The site on this bacterial HTH cro/C1-type domain-containing protein is largely polar, with glutamines, lysines and arginines spread over short helices and loops. Water solvates such groups well, so a nanobody has to compensate for the hydrogen bonds it displaces.

Target sequence: MHPKDEQFFKALGTRISCARKAHKLTQQQLAERLGIAQQTLAHYEGGRLRLPASLLPELTRTLGLSSDELLGQNVTPDGKRGPSSKLQQQIEAISRLPKARQRFVSEMLDTVLAQASSKEGDLKQ

Starting nanobody: QVQLVESGGGVVQPGRSLRLSCAASGSTSRIDVMGWYRQAPGKQRELVASIFIDSGETNYADSVKGRFTISRDNSKNTMYLQMNSLKPEDTAVYYCYAELDPRYYSEEADQYDYWGQGTQVTVSS

In silico complex, binder last:
Amino acid sequence: MHPKDEQFFKALGTRISCARKAHKLTQQQLAERLGIAQQTLAHYEGGRLRLPASLLPELTRTLGLSSDELLGQNVTPDGKRGPSSKLQQQIEAISRLPKARQRFVSEMLDTVLAQASSKEGDLKQ
Amino acid sequence: QVQLVESGGGVVQPGRSLRLSCAASGSTSRIDVMGWYRQAPGKQRELVASIFIDSGETNYADSVKGRFTISRDNSKNTMYLQMNSLKPEDTAVYYCYAELDPRYYSEEADQYDYWGQGTQVTVSS
Repeated sequence: MHPKDEQFFKALGTRISCARKAHKLTQQQLAERLGIAQQTLAHYEGGRLRLPASLLPELTRTLGLSSDELLGQNVTPDGKRGPSSKLQQQIEAISRLPKARQRFVSEMLDTVLAQASSKEGDLKQ
Repeated sequence: QVQLVESGGGVVQPGRSLRLSCAASGSTSRIDVMGWYRQAPGKQRELVASIFIDSGETNYADSVKGRFTISRDNSKNTMYLQMNSLKPEDTAVYYCYAELDPRYYSEEADQYDYWGQGTQVTVSS
């Protein structure tokens, strides 16, 4: 895993773990809600495994965080007026990242889109 | 490594009380969540109560709220489950459970949670 990707997933995993505990959920309870093994969630929270974007909808719903908050984007705590969708805001924020980071996020999106059409698991880019 | 040993199970009449104990030993400083699960015959294992070590916050299954109390003895690495007003539906094997803090996962670690061997609680007239 590229060093910058490692930092990204460690930070993401920490935010998941902190939000999970704030909602008084064990790793087993959150894993059950996500439909994954507890060991797999442990790896996501430890930043040792890349989080599939397909898990974001359930994570945001269960943990009460926006996708922007999980991805480390600055979002005002008082909510939003939605001049643009969360997806549009995420794309805009991603465009400001270094190209290596943008490529990584694009690969994650490719995986999600392929899974939606074929239900295949891992796609390496 | 963490070891968990339960005690305090037994056979009691409905309406009576039992107190379960879970003694933790080994590398206990890395535990961030402890709790109790139970499994009745033919049923899935379910969370009964959890305690979050950092905050002291507790959580309970709806079926035991107001009757069960989870607590921890700061000086002895021992967790307790006080079970009052016991009902026949509380009959199960009760397991002590602990989860490690994700910040302490190593690349070589393959153990993320720990389970006791279980103690039988039977509530019958």

All structures and outcomes here come from computational prediction and scoring of the interface, not from measurement. Numbering runs sequentially along each chain, and every mutation is made in the nanobody's parent sequence, the best design so far.

## Design 1: Asp32 and Asp113

Asp32 to Lys reverses a charge paired with target Lys21, and Asp113 to Ile changes a residue resting against target Gln38. Predicted affinity decreases, and no reliable binding pose emerges. Repulsion between the lysines is plausible, though the isoleucine may contribute.

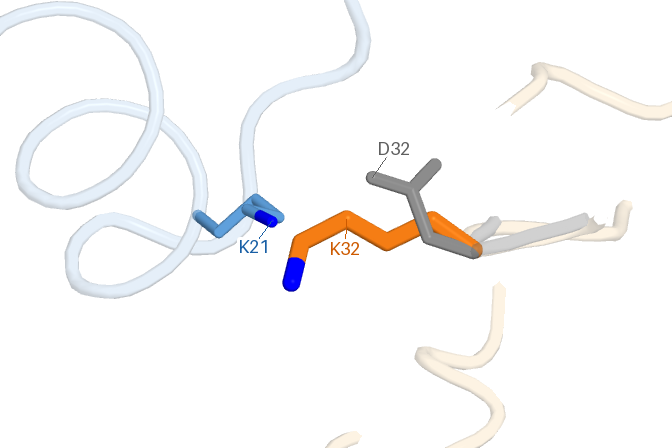
Asp32 to Lys on the parent pose near target Lys21, with the old side chain gray, the new one orange and the target blue. Only one of the repeated predictions is pictured each time, with dashes for its possible hydrogen bonds; some don't hold up in repeat predictions, and the text doesn't count them.

## Design 2: Glu57 and Pro102

Glu57 to Ile removes a salt bridge to target Lys24, while Pro102 to Ala trims a residue touching target Glu45. Predicted affinity is essentially unchanged, and the parent sequence stays. Both replacements still touch those partners, suggesting that this salt bridge is dispensable.

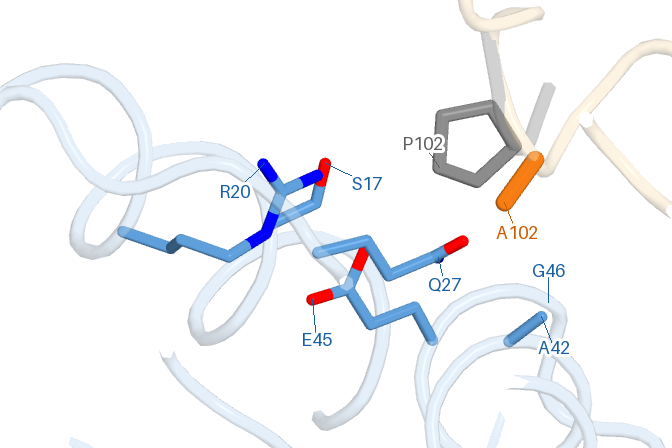
Pro102 to Ala near target Ala42 and Glu45.

## Design 3: Thr58, Asp110 and Asp113

The mutations are Thr58 to Arg, Asp110 to Pro and Asp113 to Asn. Thr58 grazes target Lys24, Asp110 has no stable partner, and Asp113 lies against target Gln38. The design scores far above the parent sequence, and all three carry forward.

Asn113 hydrogen-bonds to target Gln28 and Gln38, and binder Leu100 and Pro102 gain backbone hydrogen bonds to target Gln27 and Arg48, respectively. Binder Glu99 loses its salt bridge to target Arg20, and binder Tyr112 leaves target His43. An amide may suit the glutamines while proline steadies CDR3, but their contributions cannot be separated.

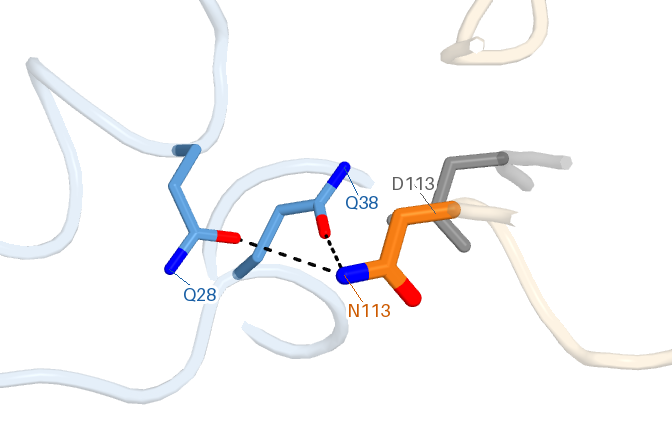
Asp113 to Asn with target Gln28 and Gln38.

## Design 4: Asp32 and Arg103

Asp32 to Ala deletes the carboxylate facing target Lys21, and Arg103 to Lys alters a marginal contact with target Arg48. Predicted affinity is much lower, with no dependable pose. The missing salt bridge is the simplest explanation, although Arg103 could support the loop.

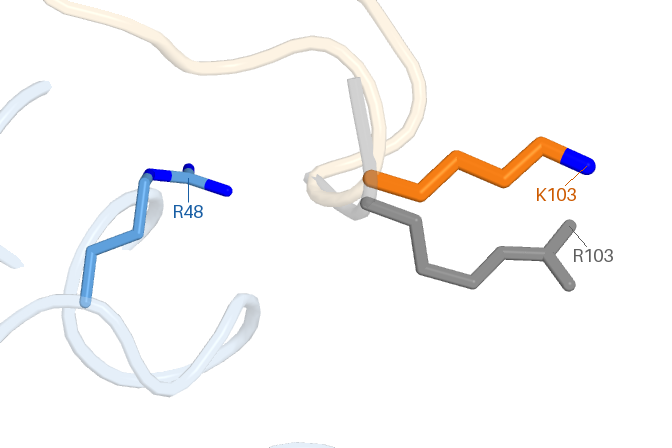
Arg103 to Lys on the parent pose, beside target Arg48.

## Design 5: Phe52 and Leu100

Phe52 to Trp enlarges the CDR2 ring lying on target Lys21, Lys24 and Leu25. Leu100 to Phe changes a residue whose backbone bonds to target Gln27. Together they are expected to hurt. Both keep their contacts and others appear nearby, but binder Asn59 loses its hydrogen bond to the target Lys24 backbone, perhaps because added bulk shifts the fit.

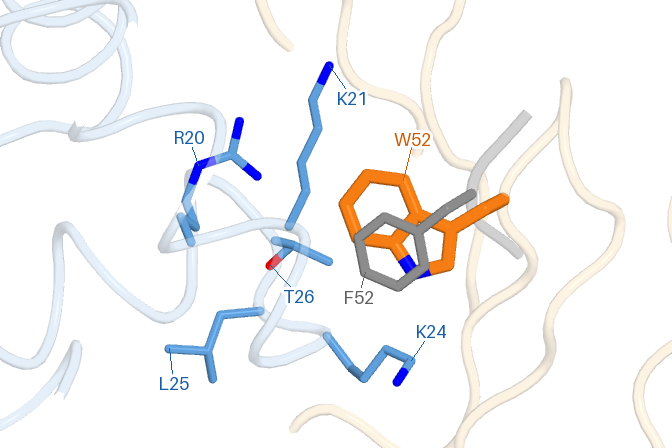
Phe52 to Trp with target Lys21, Lys24 and Leu25.

## Design 6: Pro102 and Arg103

Pro102 to Trp replaces a residue that touches target Ala42 and Glu45 and bonds through its backbone to target Arg48. Arg103 to Lys, at the interface edge, accompanies it. This design scores far below the parent sequence and cannot be placed reliably. Since alanine was tolerated at 102, tryptophan may be too large, though Lys103 remains a suspect.

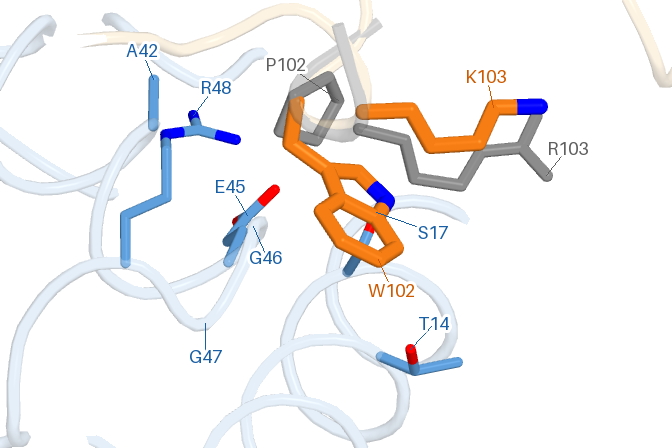
Pro102 to Trp and Arg103 to Lys on the parent pose, near target Ala42, Glu45 and Arg48.

## Design 7: Phe52 and Leu100

Phe52 to Thr removes the ring from the patch around target Leu25, and Leu100 to Ser shrinks the residue beside target Gln27. Predicted affinity decreases sharply, leaving the pose uncertain. Threonine probably covers the target's leucine and lysine methylenes poorly, and serine may loosen CDR3.

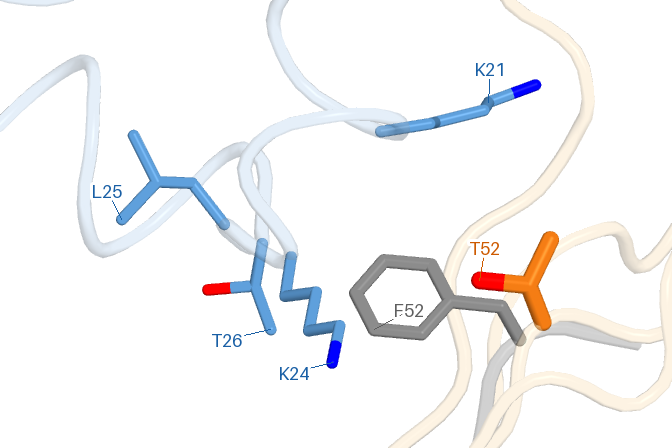
Phe52 to Thr with target Lys21, Lys24 and Leu25.

## Design 8: Ser50 and Tyr112

Ser50 to His enlarges a residue just brushing target Thr26. Tyr112 to Ser strips the ring from a residue contacting target Gln38, Ala42 and Arg48. The pair is expected to hurt badly, and no convincing complex forms. Crowding at 50 or lost packing at 112 could be responsible.

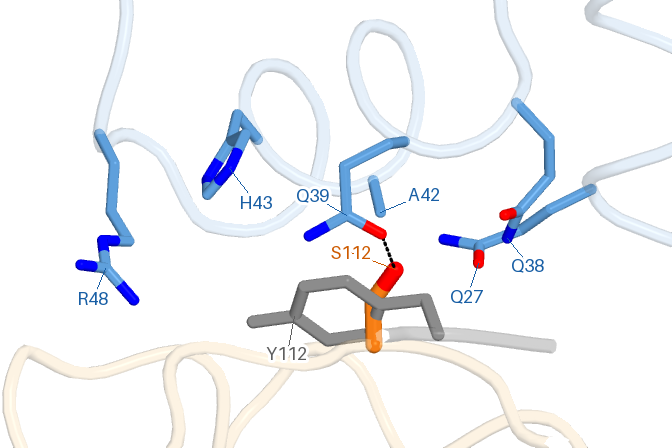
Tyr112 to Ser near target Gln38, Ala42 and Arg48.

## Design 9: Ala109 and Tyr112

Ala109 to Asp adds charge at a position without a steady contact, while Tyr112 to Phe removes the hydroxyl from a residue hydrogen-bonded to target Arg48. Predicted affinity increases, and both join the parent sequence.

Phe112 rests against target Gln39, Ala42 and Arg48, with backbone hydrogen bonds to Gln38 and now Gln39. The ring may settle better without its hydroxyl, though Asp109 could also help.

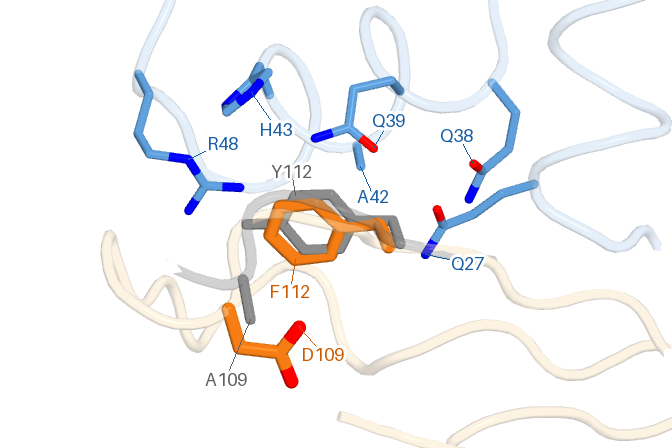
Tyr112 to Phe and Ala109 to Asp with target Gln39, Ala42 and Arg48.

## Design 10: Glu99 and Leu100

Glu99 to Gln comes with Leu100 to Gln, beside target Gln27. In the current parent sequence, Glu99 again pairs with target Arg20, touches Thr26 and bonds to the backbone of Gln27 and Gln28. Predicted affinity is far lower, and the pose is unresolved. A carboxylate likely accepts those backbone hydrogen bonds better than an amide, but losing Leu100 may also matter.

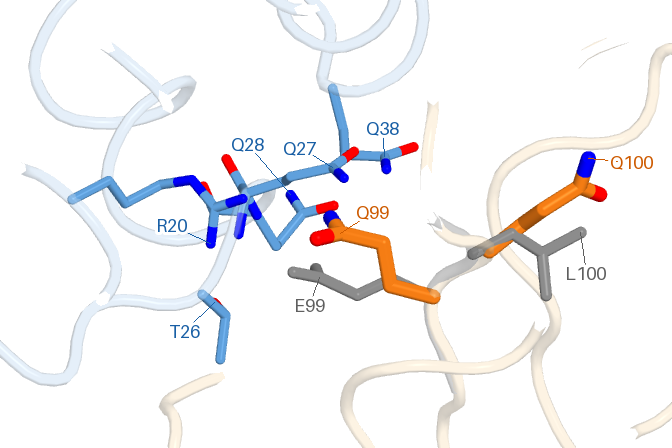
Glu99 to Gln and Leu100 to Gln on the parent pose, near target Arg20, Gln27 and Gln28.

## Design 11: Phe52 and Asn113

Phe52 to Met puts a flexible chain over target Lys21, Lys24 and Leu25, and Asn113 to Ile removes an amide bonded to target Gln38. The result scores far below the parent sequence, without a trustworthy pose. Methionine may lack the needed shape, and isoleucine's side chain cannot hydrogen-bond.

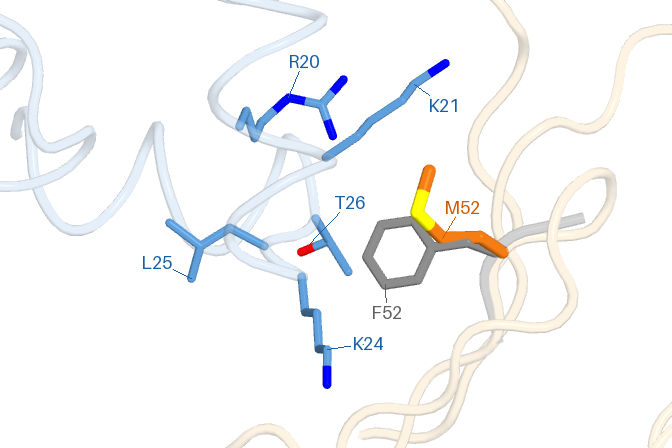
Phe52 to Met on the parent pose, with target Lys21, Lys24 and Leu25.

## Design 12: Glu99 and Pro110

Glu99 to Arg reverses the charge facing target Arg20, and Pro110 to Ala frees a backbone bonded to target Gln39. Predicted affinity decreases greatly, and the nanobody finds no clear placement. Arginine probably repels Arg20 and cannot replace glutamate as an acceptor, while alanine may relax the loop.

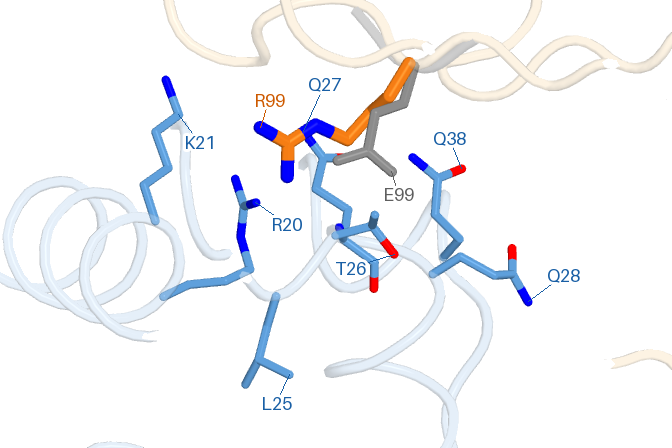
Glu99 to Arg on the parent pose, near target Arg20, Gln27 and Gln28.

## Design 13: Val33, Asn59 and Glu99

Here Val33 to Ser, Asn59 to Asp and Glu99 to His come together. Val33 skims target Thr26, Asn59 bonds to the target Lys24 backbone, and Glu99 engages target Arg20 and Thr26 through Gln28. They are expected to hurt severely, and the binding geometry is uncertain. Losing the Glu99 carboxylate again offers an explanation, though not an isolated one.

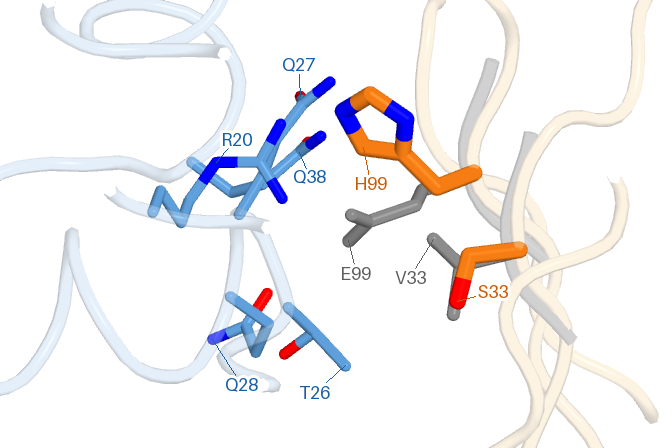
Glu99 to His and Val33 to Ser on the parent pose, near target Arg20, Thr26 and Gln27.

## Design 14: Arg58 and Tyr97

Arg58 to Thr restores the starting residue at a glancing contact with target Lys24, and Tyr97 to Asn removes a ring lying against target Gln28. Predicted affinity is higher, so both carry forward. Thr58 still only grazes Lys24 and Asn97 has no lasting partner, so the contacts do not explain the gain.

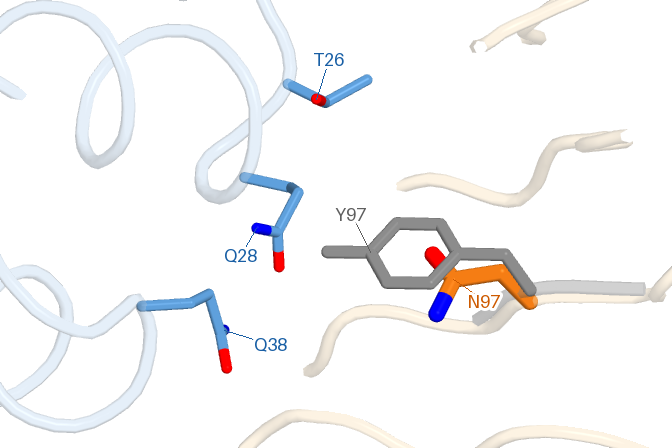
Tyr97 to Asn near target Thr26, Gln28 and Gln38.

## Design 15: Glu57, Tyr105 and Phe112

Glu57 to Gln alters a faint contact with target Lys24. Tyr105 to Ser removes a ring from target His43 and Arg48, and Phe112 to Asn removes another from target Ala42 and Arg48. This design scores far below the parent sequence.

Gln57 now leans on target Lys24 and Asn112 bonds to target Gln27, but Ser105 hardly reaches Arg48, and binder Glu99 and Leu100 lose hydrogen bonds. The new contacts apparently cannot replace aromatic packing.

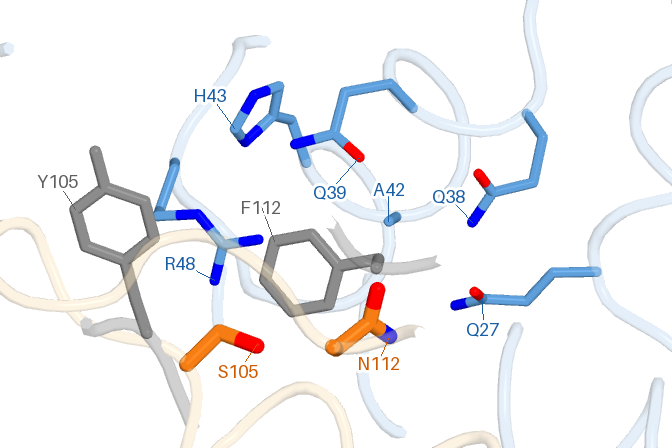
Phe112 to Asn and Tyr105 to Ser with target Gln27, Ala42, His43 and Arg48.

## Design 16: Asp32, Glu99 and Pro110

Asp32 to Glu lengthens the partner of target Lys21, Glu99 to Arg replaces the acceptor for the target's Gln27 and Gln28 backbone, and Pro110 to Phe changes a residue bonded to target Gln39. Predicted affinity is much lower, with no credible pose. As with the other replacements at 99, the missing carboxylate is a likely contributor.

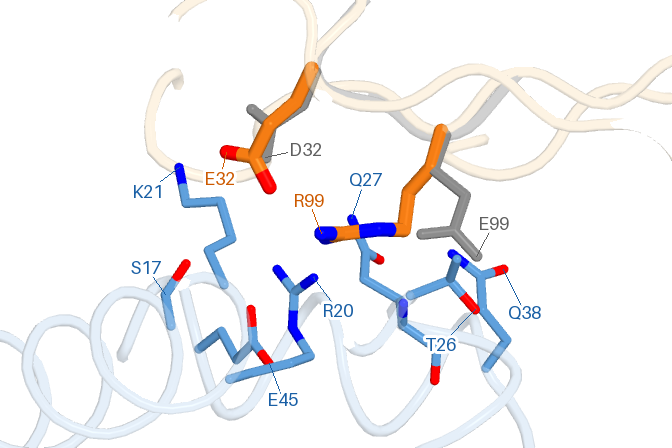
Glu99 to Arg and Asp32 to Glu on the parent pose, near target Arg20, Lys21 and Gln27.

## What this target wants

Design 14 is the best overall and scores far above the start, with a confidently predicted interface. It carries Tyr97 to Asn, Ala109 to Asp, Asp110 to Pro, Tyr112 to Phe and Asp113 to Asn.

Final sequence: QVQLVESGGGVVQPGRSLRLSCAASGSTSRIDVMGWYRQAPGKQRELVASIFIDSGETNYADSVKGRFTISRDNSKNTMYLQMNSLKPEDTAVYYCNAELDPRYYSEEDPQFNYWGQGTQVTVSS

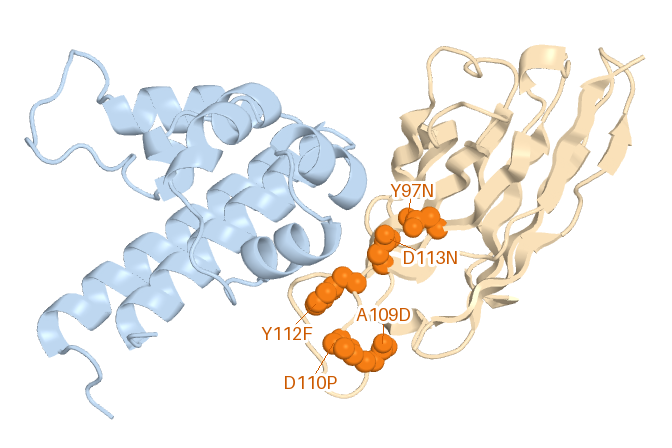
The final complex, with the target pale blue, the binder pale orange and side chains that differ from the start as orange spheres.

Because mutations come in groups, each preference is an inference. The predictions favor carboxylates at particular places: Asp32 against target Lys21, and Glu99 against the backbone of target Gln27 and Gln28. They also favor aromatic rings on this polar surface, with Phe52 over target Lys21, Lys24 and Leu25, and Tyr105 and Phe112 around target Ala42, His43 and Arg48. Elsewhere in CDR3, they favor a small residue at 102, proline at 110 and an amide at 113 beside target Gln38.

Binder positions 57, 58 and 97 appear more forgiving. The predictions argue against neutral or positive residues at 32 and 99, resizing Phe52 and Leu100, adding bulk at 102, placing isoleucine at 113, and trading the rings at 105 and 112 for small polar side chains.